# Side-chain swaps in a minibinder against a bacterial BrnT family toxin

The target was a bacterial BrnT family toxin with the sequence: MRYSWDEKKARINFEKHGIRFEEAQVIWSDPFAIEFLDSEEILKEERYLRIGINPARGTLLVVYCERDDGETIRIISARRATSFERQTYEKELRS

The starting minibinder had the sequence: DLDEFAEALLEKLFDVLDSNDGRMSLEEIKSIFMEVYKEYGPDIDKEEFMKAVDEILKGYAEDMEDFDEYDFRSSIVFFVHALKKRFEKLLQQ

Co-folded model of the target and the binder:
Amino acid sequence: MRYSWDEKKARINFEKHGIRFEEAQVIWSDPFAIEFLDSEEILKEERYLRIGINPARGTLLVVYCERDDGETIRIISARRATSFERQTYEKELRS
Amino acid sequence: DLDEFAEALLEKLFDVLDSNDGRMSLEEIKSIFMEVYKEYGPDIDKEEFMKAVDEILKGYAEDMEDFDEYDFRSSIVFFVHALKKRFEKLLQQ
């Protein structure tokens, strides 16, 4: 699995949210991460949400798409999960 | 049909988000939920629907102050999936 992103977008994301995309990719190591298909507005490149834990940063929500027949994860944005999103993730763990 | 409700909700929320220059208040979000519920709503009691919406919005209230357009878009998708999942469970009761 490879990870990629636009460096300018990564810098803007860090300035806004304090999350580096290198930190965001850590949630792919979370076996309990939850994925959703994003809105269908993106017809040629499906966009996904992933919520998972980075031990150093807490629960993160990451927007990404897949490239190269799923061999590459392209990170679009990353932020800390809201209280609701984190509680939902934690509730799913206990199920 | 929950799939039809979810699609209508996403479309309306994104339309308003685009019209509001990438921002929405909690009141606007709640108003849109009720508007779509009236037209496409699932076979769920209105009181149960309102309870679910209020619980979800309460969890977002403190976090939304610093949201940009991407934050709102990702939160909207999460809202809709969370509602759909919750209503699937309620409809099975």
């Amino acid at each position: 699995m490879r990870y990629s992103w636009d460096e300018k977008k990564a810098r803007i994301n860090f300035e806004k949210h304090g999350i580096r995309f290198e930190e965001a990719q850590v949630i792919w190591s979370d076996p309990f991460a939850i994925e959703f298909l994003d809105s269908e507005e993106i017809l040629k490149e499906e966009r996904y949400l992933r919520i998972g834990i980075n031990p150093a940063r807490g629960t993160l929500l990451v927007v990404y798409c897949e490239r190269d027949d799923g061999e590459t994860i392209r990170i679009i944005s990353a932020r800390r999960a809201t209280s609701f999103e984190r509680q939902t993730y934690e509730k799913e763990l206990r199920s | 049909d929950l799939d039809e409700f979810a699609e209508a909700l996403l479309e309306k929320l994104f339309d308003v988000l685009d019209s509001n220059d990438g921002r929405m208040s909690l009141e606007e979000i709640k108003s849109i939920f009720m508007e779509v519920y009236k037209e496409y709503g699932p076979d769920i009691d209105k009181e149960e629907f309102m309870k679910a919406v209020d619980e979800i919005l309460k969890g977002y209230a403190e976090d939304m102050e610093d949201f940009d357009e991407y934050d709102f878009r990702s939160s909207i998708v999460f809202f809709v999936h969370a509602l759909k999942k919750r209503f699937e469970k309620l409809l099975q009761q």

All structures and binding outcomes below were computed, with no experimental measurement behind them.

## Binder helices 4 and 3

The first design carried Arg73Leu in binder helix 4, and its predicted binding held steady. The swap replaced a positive charge with a hydrophobic side chain, but neither sequence could be placed reliably on the target, leaving no contacts to compare. The starting sequence remained the baseline, the best design so far.

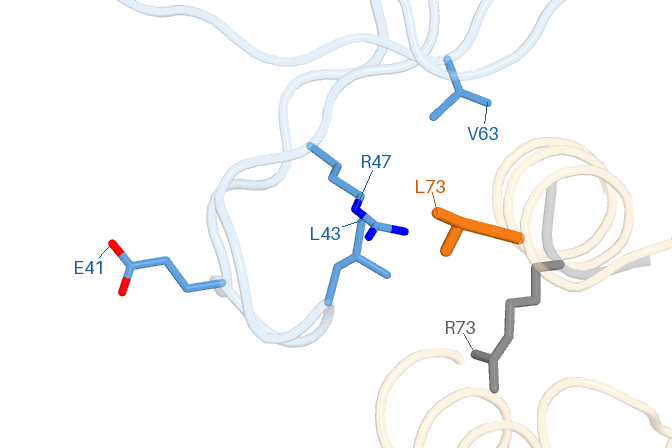
Binder swap Arg73Leu near target Glu41, Leu43, Arg47 and Val63, with the old side chain gray, the new one orange and target residues blue. In every panel, a dashed line is a polar contact in that particular model; the discussion ignores those that don't recur across predictions.

In the Ile56Leu variant, altered in helix 3, predicted recognition of the target was better. The binder now adopted a credible position, with Leu56 resting against target Phe84. Leucine branches farther from the backbone than isoleucine and favors helices more, so either fit or helix stability may have contributed. This design became the baseline.

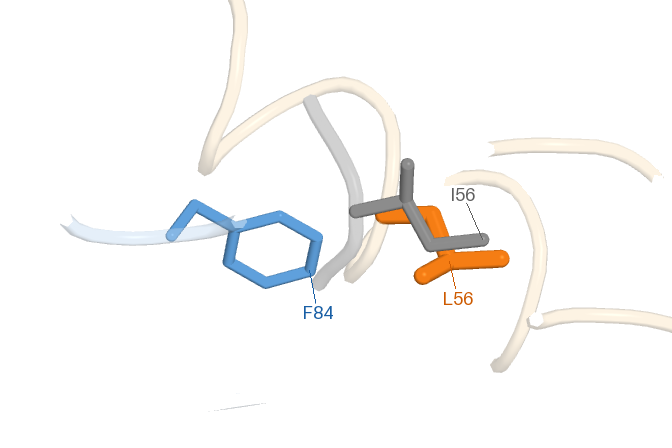
Binder swap Ile56Leu beside target Phe84.

The neighboring swap Glu55Asn was modelled as affinity-neutral and was not retained. Both side chains only grazed target Phe84, suggesting that the charge mattered little here. Binder Phe67 and Asp71 settled against target Arg79 without evident benefit.

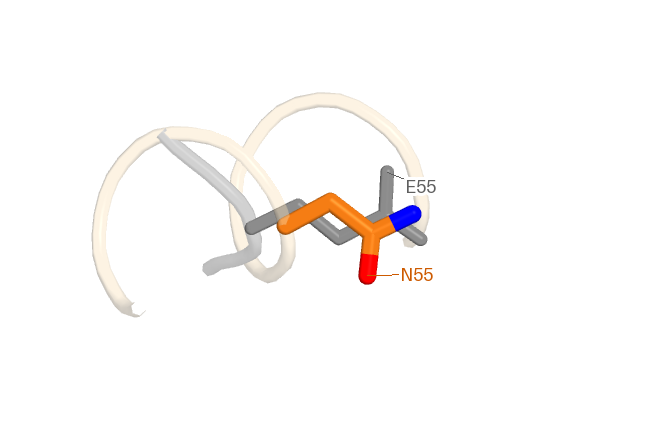
Binder swap Glu55Asn, with no target residue near enough to be drawn.

## The hydrophobic center and its polar border

Predicted binding worsened sharply with Phe78Arg/Ala82Lys in helix 4, and the pair was discarded. Binder Phe78 had lain between target strand residues Phe36 and Ile51 and helix residues Glu85, Thr88 and Leu93, while Ala82 skimmed the last two. The variant had no dependable placement, plausibly because long, charged side chains suited this largely nonpolar site poorly.

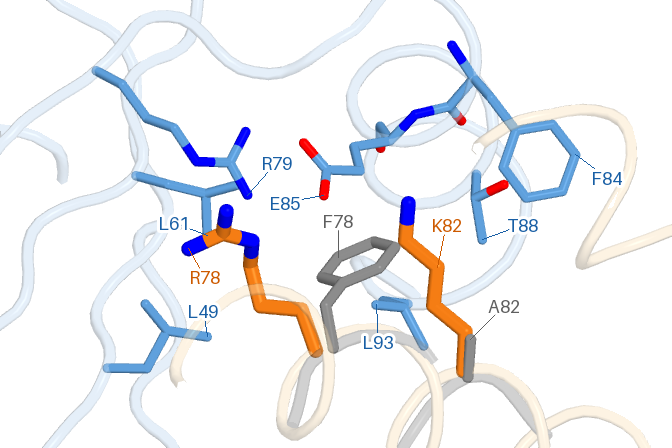
Phe78Arg/Ala82Lys laid onto the baseline pose, near target Leu49, Phe84, Glu85, Thr88 and Leu93.

In the Tyr60Lys/His81Asp/Lys89Arg variant, computed recognition was far poorer, and the baseline stood. Binder Tyr60 in helix 3 had leaned on target Phe84 and hydrogen-bonded to Glu85. In helix 4, His81 had met target Phe36, and Lys89 had bonded to the backbone of target Glu92. Exchanging two rings for charged groups may explain why the complex became ill-defined, although no swap was isolated.

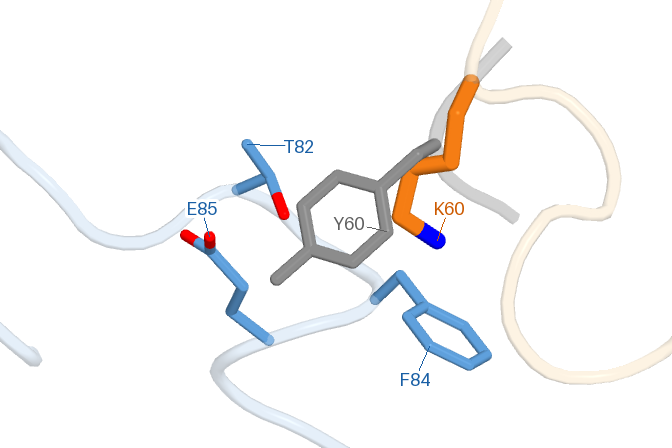
Tyr60Lys laid onto the baseline pose, near target Thr82, Phe84 and Glu85.

Tyr70Arg/Ser75Pro/Phe78Ile, all in helix 4, was predicted to be strongly affinity-reducing and was rejected. Binder Tyr70 had only brushed target Arg47, but Ser75 had hydrogen-bonded to target Arg79 and Glu85. Proline removed that hydroxyl and could have distorted the helix, while isoleucine lacked the broad ring of Phe78. Any of these changes might explain the loss of a reliable binding mode.

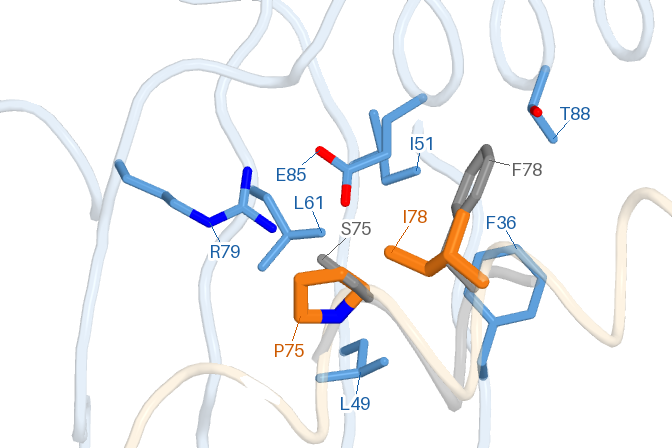
Binder swaps Phe78Ile and Ser75Pro among target Phe36, Ile51, Arg79, Glu85 and Thr88.

With Glu7Gln/Glu11Tyr/Ser74Leu, predicted binding was essentially unchanged, and the baseline was kept. In binder helix 1, position 7 had no lasting partner, and Tyr11 removed a negative charge near target Glu41. In helix 4, position 74 traded a hydrogen bond to target Arg79 for nonpolar contact with target Val63. Binder Phe67 and Tyr70 also engaged target Arg79 and Ser77, respectively, so gains and losses may have cancelled.

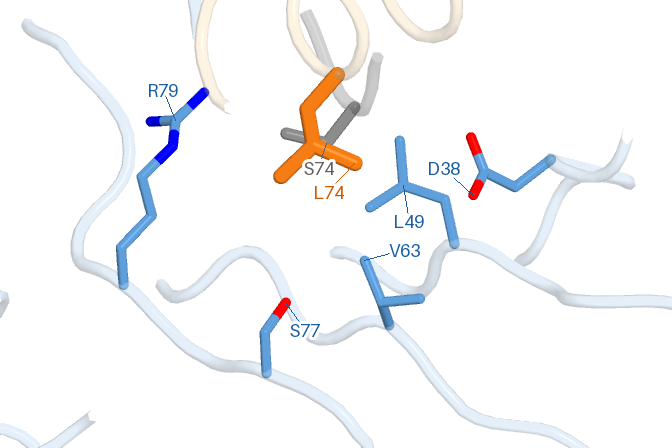
Binder swap Ser74Leu near target Leu49, Val63, Ser77 and Arg79.

In the Glu7Leu/Phe67Ile/Ala82Glu variant, modelled recognition was much poorer. Binder Glu7 had made no steady contact, and loop residue Phe67 had lain just within reach of target Arg79 and Thr82. A carboxylate at position 82, beside target Thr88 and Leu93, was one plausible reason that no convincing complex emerged, though it was not tested alone. All three swaps were dropped.

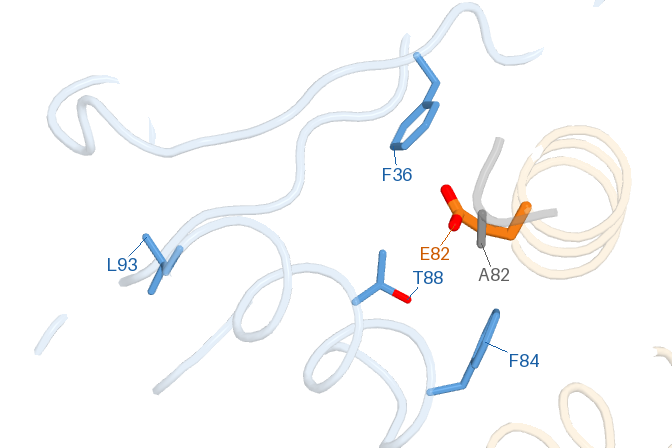
Binder swap Ala82Glu near target Phe36, Phe84, Thr88 and Leu93.

Glu55Asp/Phe67Val was computed to be affinity-neutral and was not adopted. Both shorter side chains lost contacts that had been marginal. Binder Asp71 moved its salt bridge from target Lys16 to Arg79, and binder Asp63 gained a hydrogen bond to target Thr82, suggesting that this polar border could rearrange at little cost.

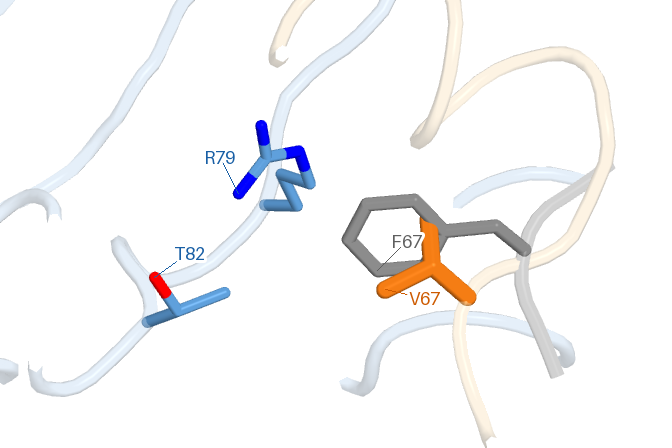
Binder swap Phe67Val beside target Arg79 and Thr82.

Predicted binding fell steeply with Phe78Gln/His81Ile, leaving the baseline unchanged. Glutamine put a polar amide where binder Phe78 had met target Phe36, Ile51 and Leu93, while isoleucine removed the ring that position 81 had laid against Phe36. The binder could no longer be positioned with confidence, consistent with a need for ring-shaped side chains at one or both sites.

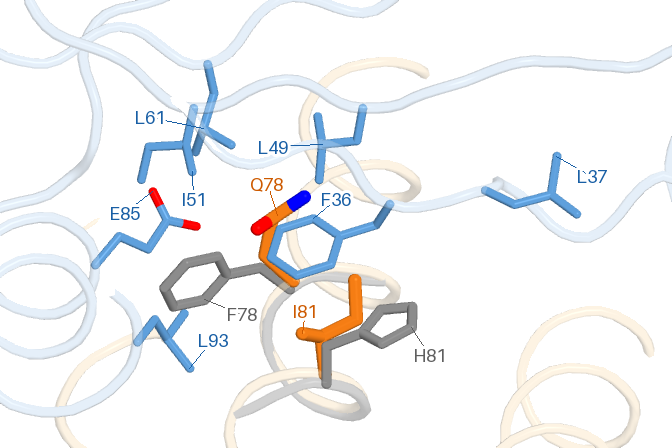
Phe78Gln/His81Ile laid onto the baseline pose, near target Phe36, Ile51, Glu85 and Leu93.

## Helix 4 opposite target Glu92 and Leu93

In the Glu11Arg/Asp63Ala/Lys85Phe variant, predicted recognition was better, and all three swaps entered the baseline. Binder Lys85 had rested on target Leu93, whereas Phe85 covered both Glu92 and Leu93. Arg11 found no stable partner but removed a likely repulsion from target Glu41, and Ala63 in helix 3 loosened contact with target Thr82. Elsewhere, binder Phe78 reached target Tyr89, while binder Arg73 approached the like-charged target Arg47. Broader packing or charge relief could have supplied the gain.

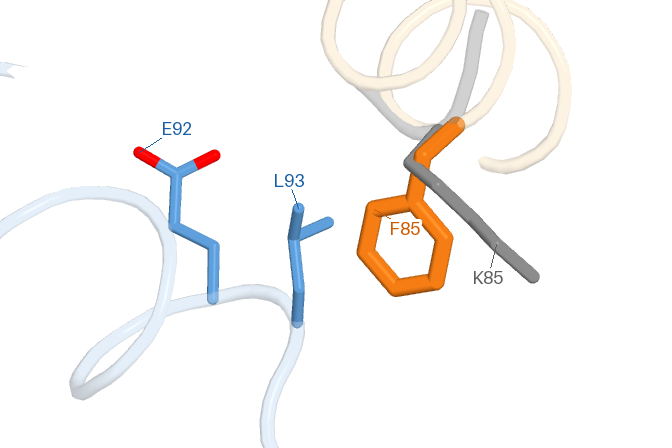
Binder swap Lys85Phe beside target Glu92 and Leu93.

Phe78Leu/Arg86Asn was a strongly affinity-reducing change in the predictions and was discarded. Leucine kept position 78 hydrophobic but offered less surface to target Ile51, Thr88 and Tyr89. Neutral asparagine could not preserve the salt bridge between binder Arg86 and target Glu92. Either loss might have left the variant without a well-defined orientation.

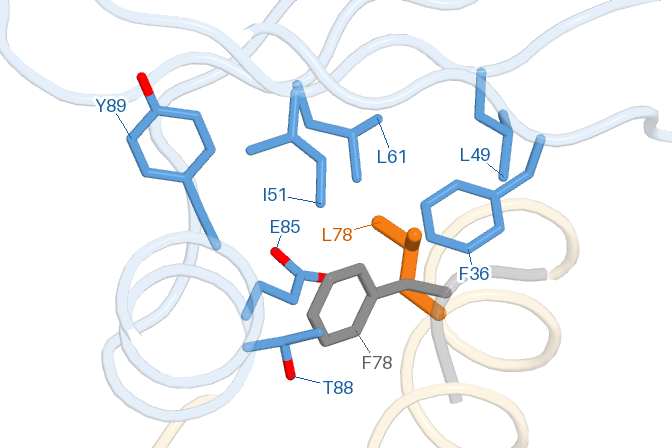
Binder swap Phe78Leu among target Phe36, Ile51, Glu85, Thr88 and Tyr89.

Computed binding also worsened greatly with Tyr70Phe/Ala82Leu/Phe85Lys, which was set aside. Binder Tyr70, then lying against target Ser77, lost its hydroxyl, and position 85 lost its ring. Because earlier baselines had docked with Lys85, that reversal alone seemed unlikely to explain the absence of a reliable complex. Crowding of target Thr88 and Leu93 by Leu82 was another possibility.

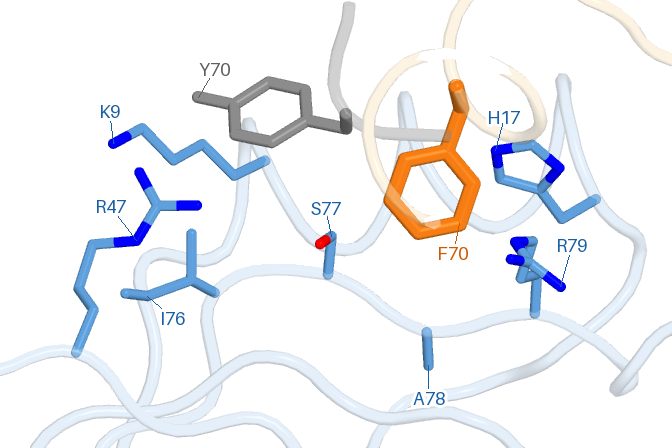
Binder swap Tyr70Phe near target His17, Arg47, Ser77 and Arg79.

## The flanks around target Thr82, Glu85 and Asp38

In the Phe14Asn/Tyr60Phe/Ser75Ile variant, predicted recognition was intact. Binder Phe60 and Ile75 gave up the hydrogen bonds to target Glu85, and Ile75 also lost the one to target Arg79. In helix 1, Asn14 only grazed target Asp38, where Phe14 had covered Asp38 and Ser39. These contacts appeared dispensable in this setting, but the swaps were not carried forward.

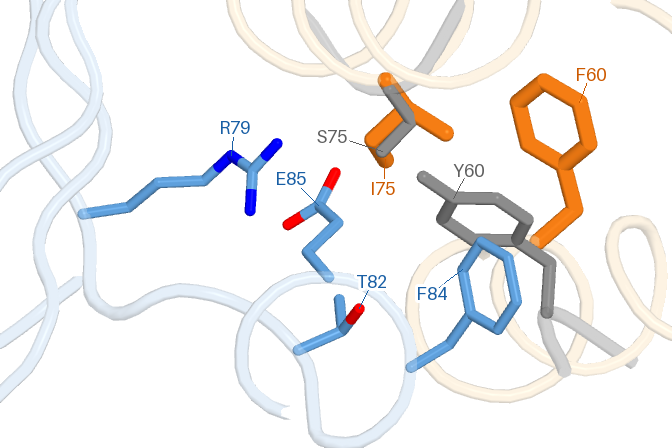
Binder swaps Ser75Ile and Tyr60Phe near target Arg79, Thr82, Phe84 and Glu85.

Leu56Ile/Asp71His/Val77Thr was modelled as affinity-reducing and was rejected. Binder Asp71 had formed a salt bridge with target Lys16 and a hydrogen bond with His17, whereas His71 turned to target Arg79. Thr77 hydrogen-bonded to target Asp38 and still met Leu49, but lost valine's contact with Phe36. Ile56 stayed against target Phe84 yet reversed an earlier favorable swap, so each change could have contributed.

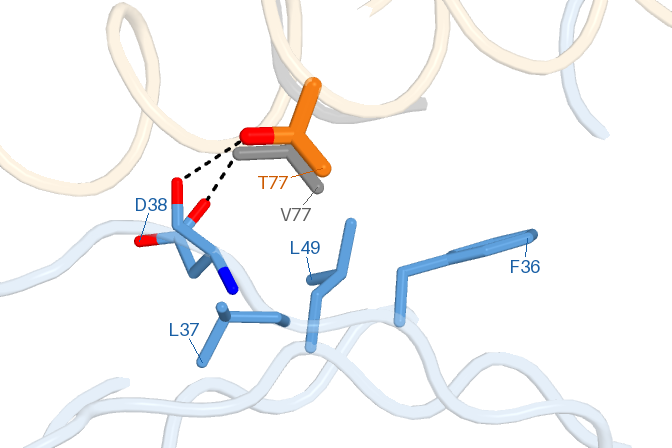
Binder swap Val77Thr near target Phe36, Leu37, Asp38 and Leu49.

Predicted binding improved with Tyr60Phe/Tyr70Ser, which became the baseline. Binder Phe60 no longer engaged target Phe84 or Glu85, Ser70 scarcely reached target Ser77, and Ser75 lost its bond to target Arg79. Binder Arg73 no longer lay near target Arg47, perhaps easing repulsion, but the contacts otherwise did not explain the improvement.

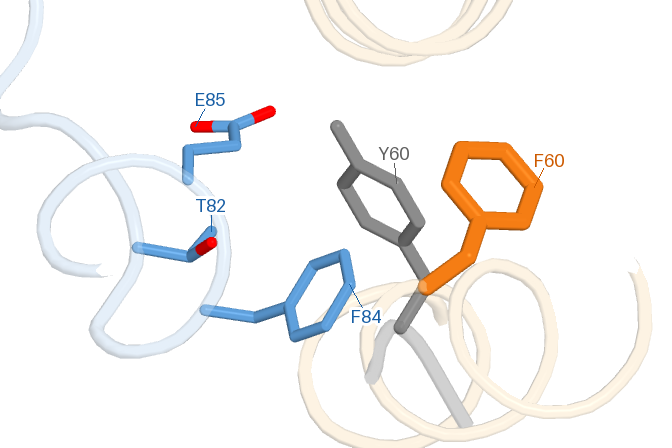
Binder swap Tyr60Phe near target Thr82, Phe84 and Glu85.

In the Ser75Leu variant, computed recognition was about the same, and serine was retained. Leucine replaced the hydrogen bond to target Glu85 with packing against Phe84 and Glu85. Binder Phe78 also reached Phe84, while Leu56 and Ala63 withdrew from the target. Position 75 thus appeared to accept either a small polar or a larger aliphatic side chain.

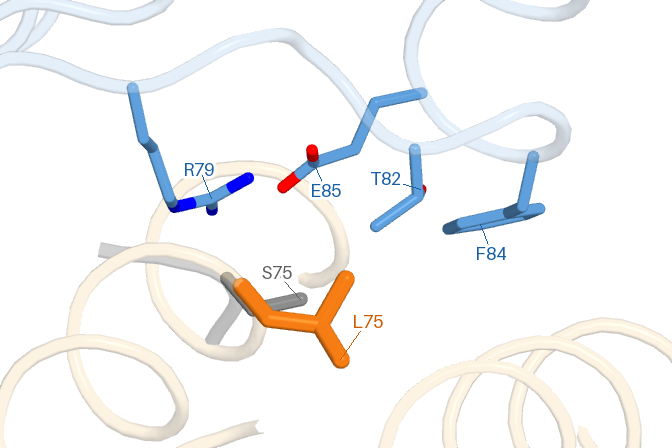
Binder swap Ser75Leu near target Arg79, Thr82, Phe84 and Glu85.

Phe14Tyr/Phe67Val/Arg86His was predicted to reduce affinity and was not kept. Binder Tyr14 gained a hydrogen bond to target Asp38, but Val67 lost contact with target Thr82, His86 lost the salt bridge to target Glu92, and Leu56 left target Phe84. Since Val67 had been tolerated earlier, the salt bridge seemed the likelier cost, although the baseline had changed in between.

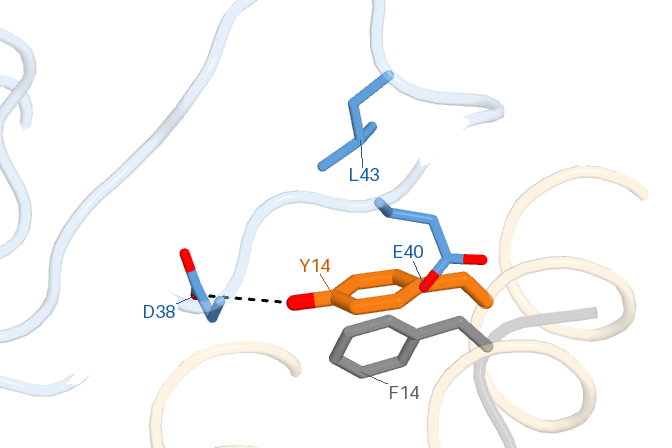
Binder swap Phe14Tyr near target Asp38, Glu40 and Leu43.

With Asp66Glu in helix 3, predicted binding improved greatly, and the swap was adopted. Aspartate had made no persistent contact, and glutamate, one methylene longer, only brushed target Thr82. Larger changes occurred nearby: binder Glu62 hydrogen-bonded to and lay against Thr82, and binder Lys58 met target Phe84. Binder Leu56, Ala63 and Asp68 lost packing against target Phe84, Thr82 and Lys16, respectively. The benefit was probably indirect, with the more helix-favoring glutamate perhaps altering how helix 3 sat on the target.

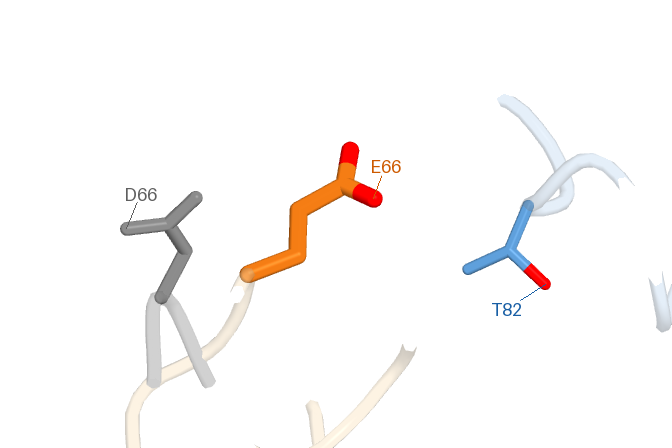
Binder swap Asp66Glu beside target Thr82.

## The interface as a whole

The best design overall carried Glu11Arg/Ile56Leu/Tyr60Phe/Asp63Ala/Asp66Glu/Tyr70Ser/Lys85Phe. It had a confidently modelled interface and was predicted to bind far better than the starting minibinder.

Its sequence was: DLDEFAEALLRKLFDVLDSNDGRMSLEEIKSIFMEVYKEYGPDIDKEEFMKAVDELLKGFAEAMEEFDESDFRSSIVFFVHALKFRFEKLLQQ

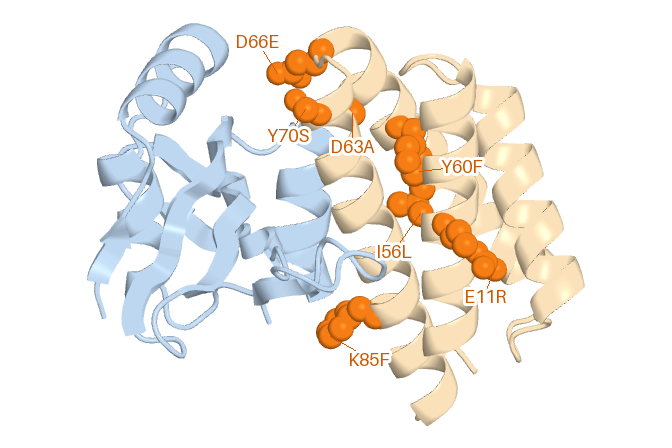
The final complex, with the target pale blue, the binder pale orange and side chains that differ from the start as orange spheres.

The predictions favored a binder whose helix 4 presented a largely hydrophobic face to the target's strands and adjoining helix. At its center, binder Phe78 contacted target Ile51, Glu85, Thr88, Tyr89 and Leu93. Around it, Val77 met target Asp38 and Leu49, Phe79 met target Phe84 and Glu85, His81 met target Phe36, and Phe85 covered target Glu92 and Leu93.

At the edges, the favored design offered complementary charges: acidic Asp68 and Asp71 for target Lys16, and basic Arg86 for target Glu92. Binder Ser74 and Ser75 hydrogen-bonded to target Arg79, although both positions tolerated leucine. In helix 3 and the following loop, the predictions favored glutamate at position 66, with Lys58, Glu62 and Phe67 lining the target from Arg79 to Phe84.

The changes to avoid, on these predictions, were replacing binder Phe78, even with an aliphatic residue, enlarging Ala82, putting proline in helix 4, and removing the ring at position 81 or the charges at 71 and 86. Each was tested only alongside other swaps, so the case was strongest for keeping Phe78 and Ala82, where every replacement accompanied a large loss of predicted binding.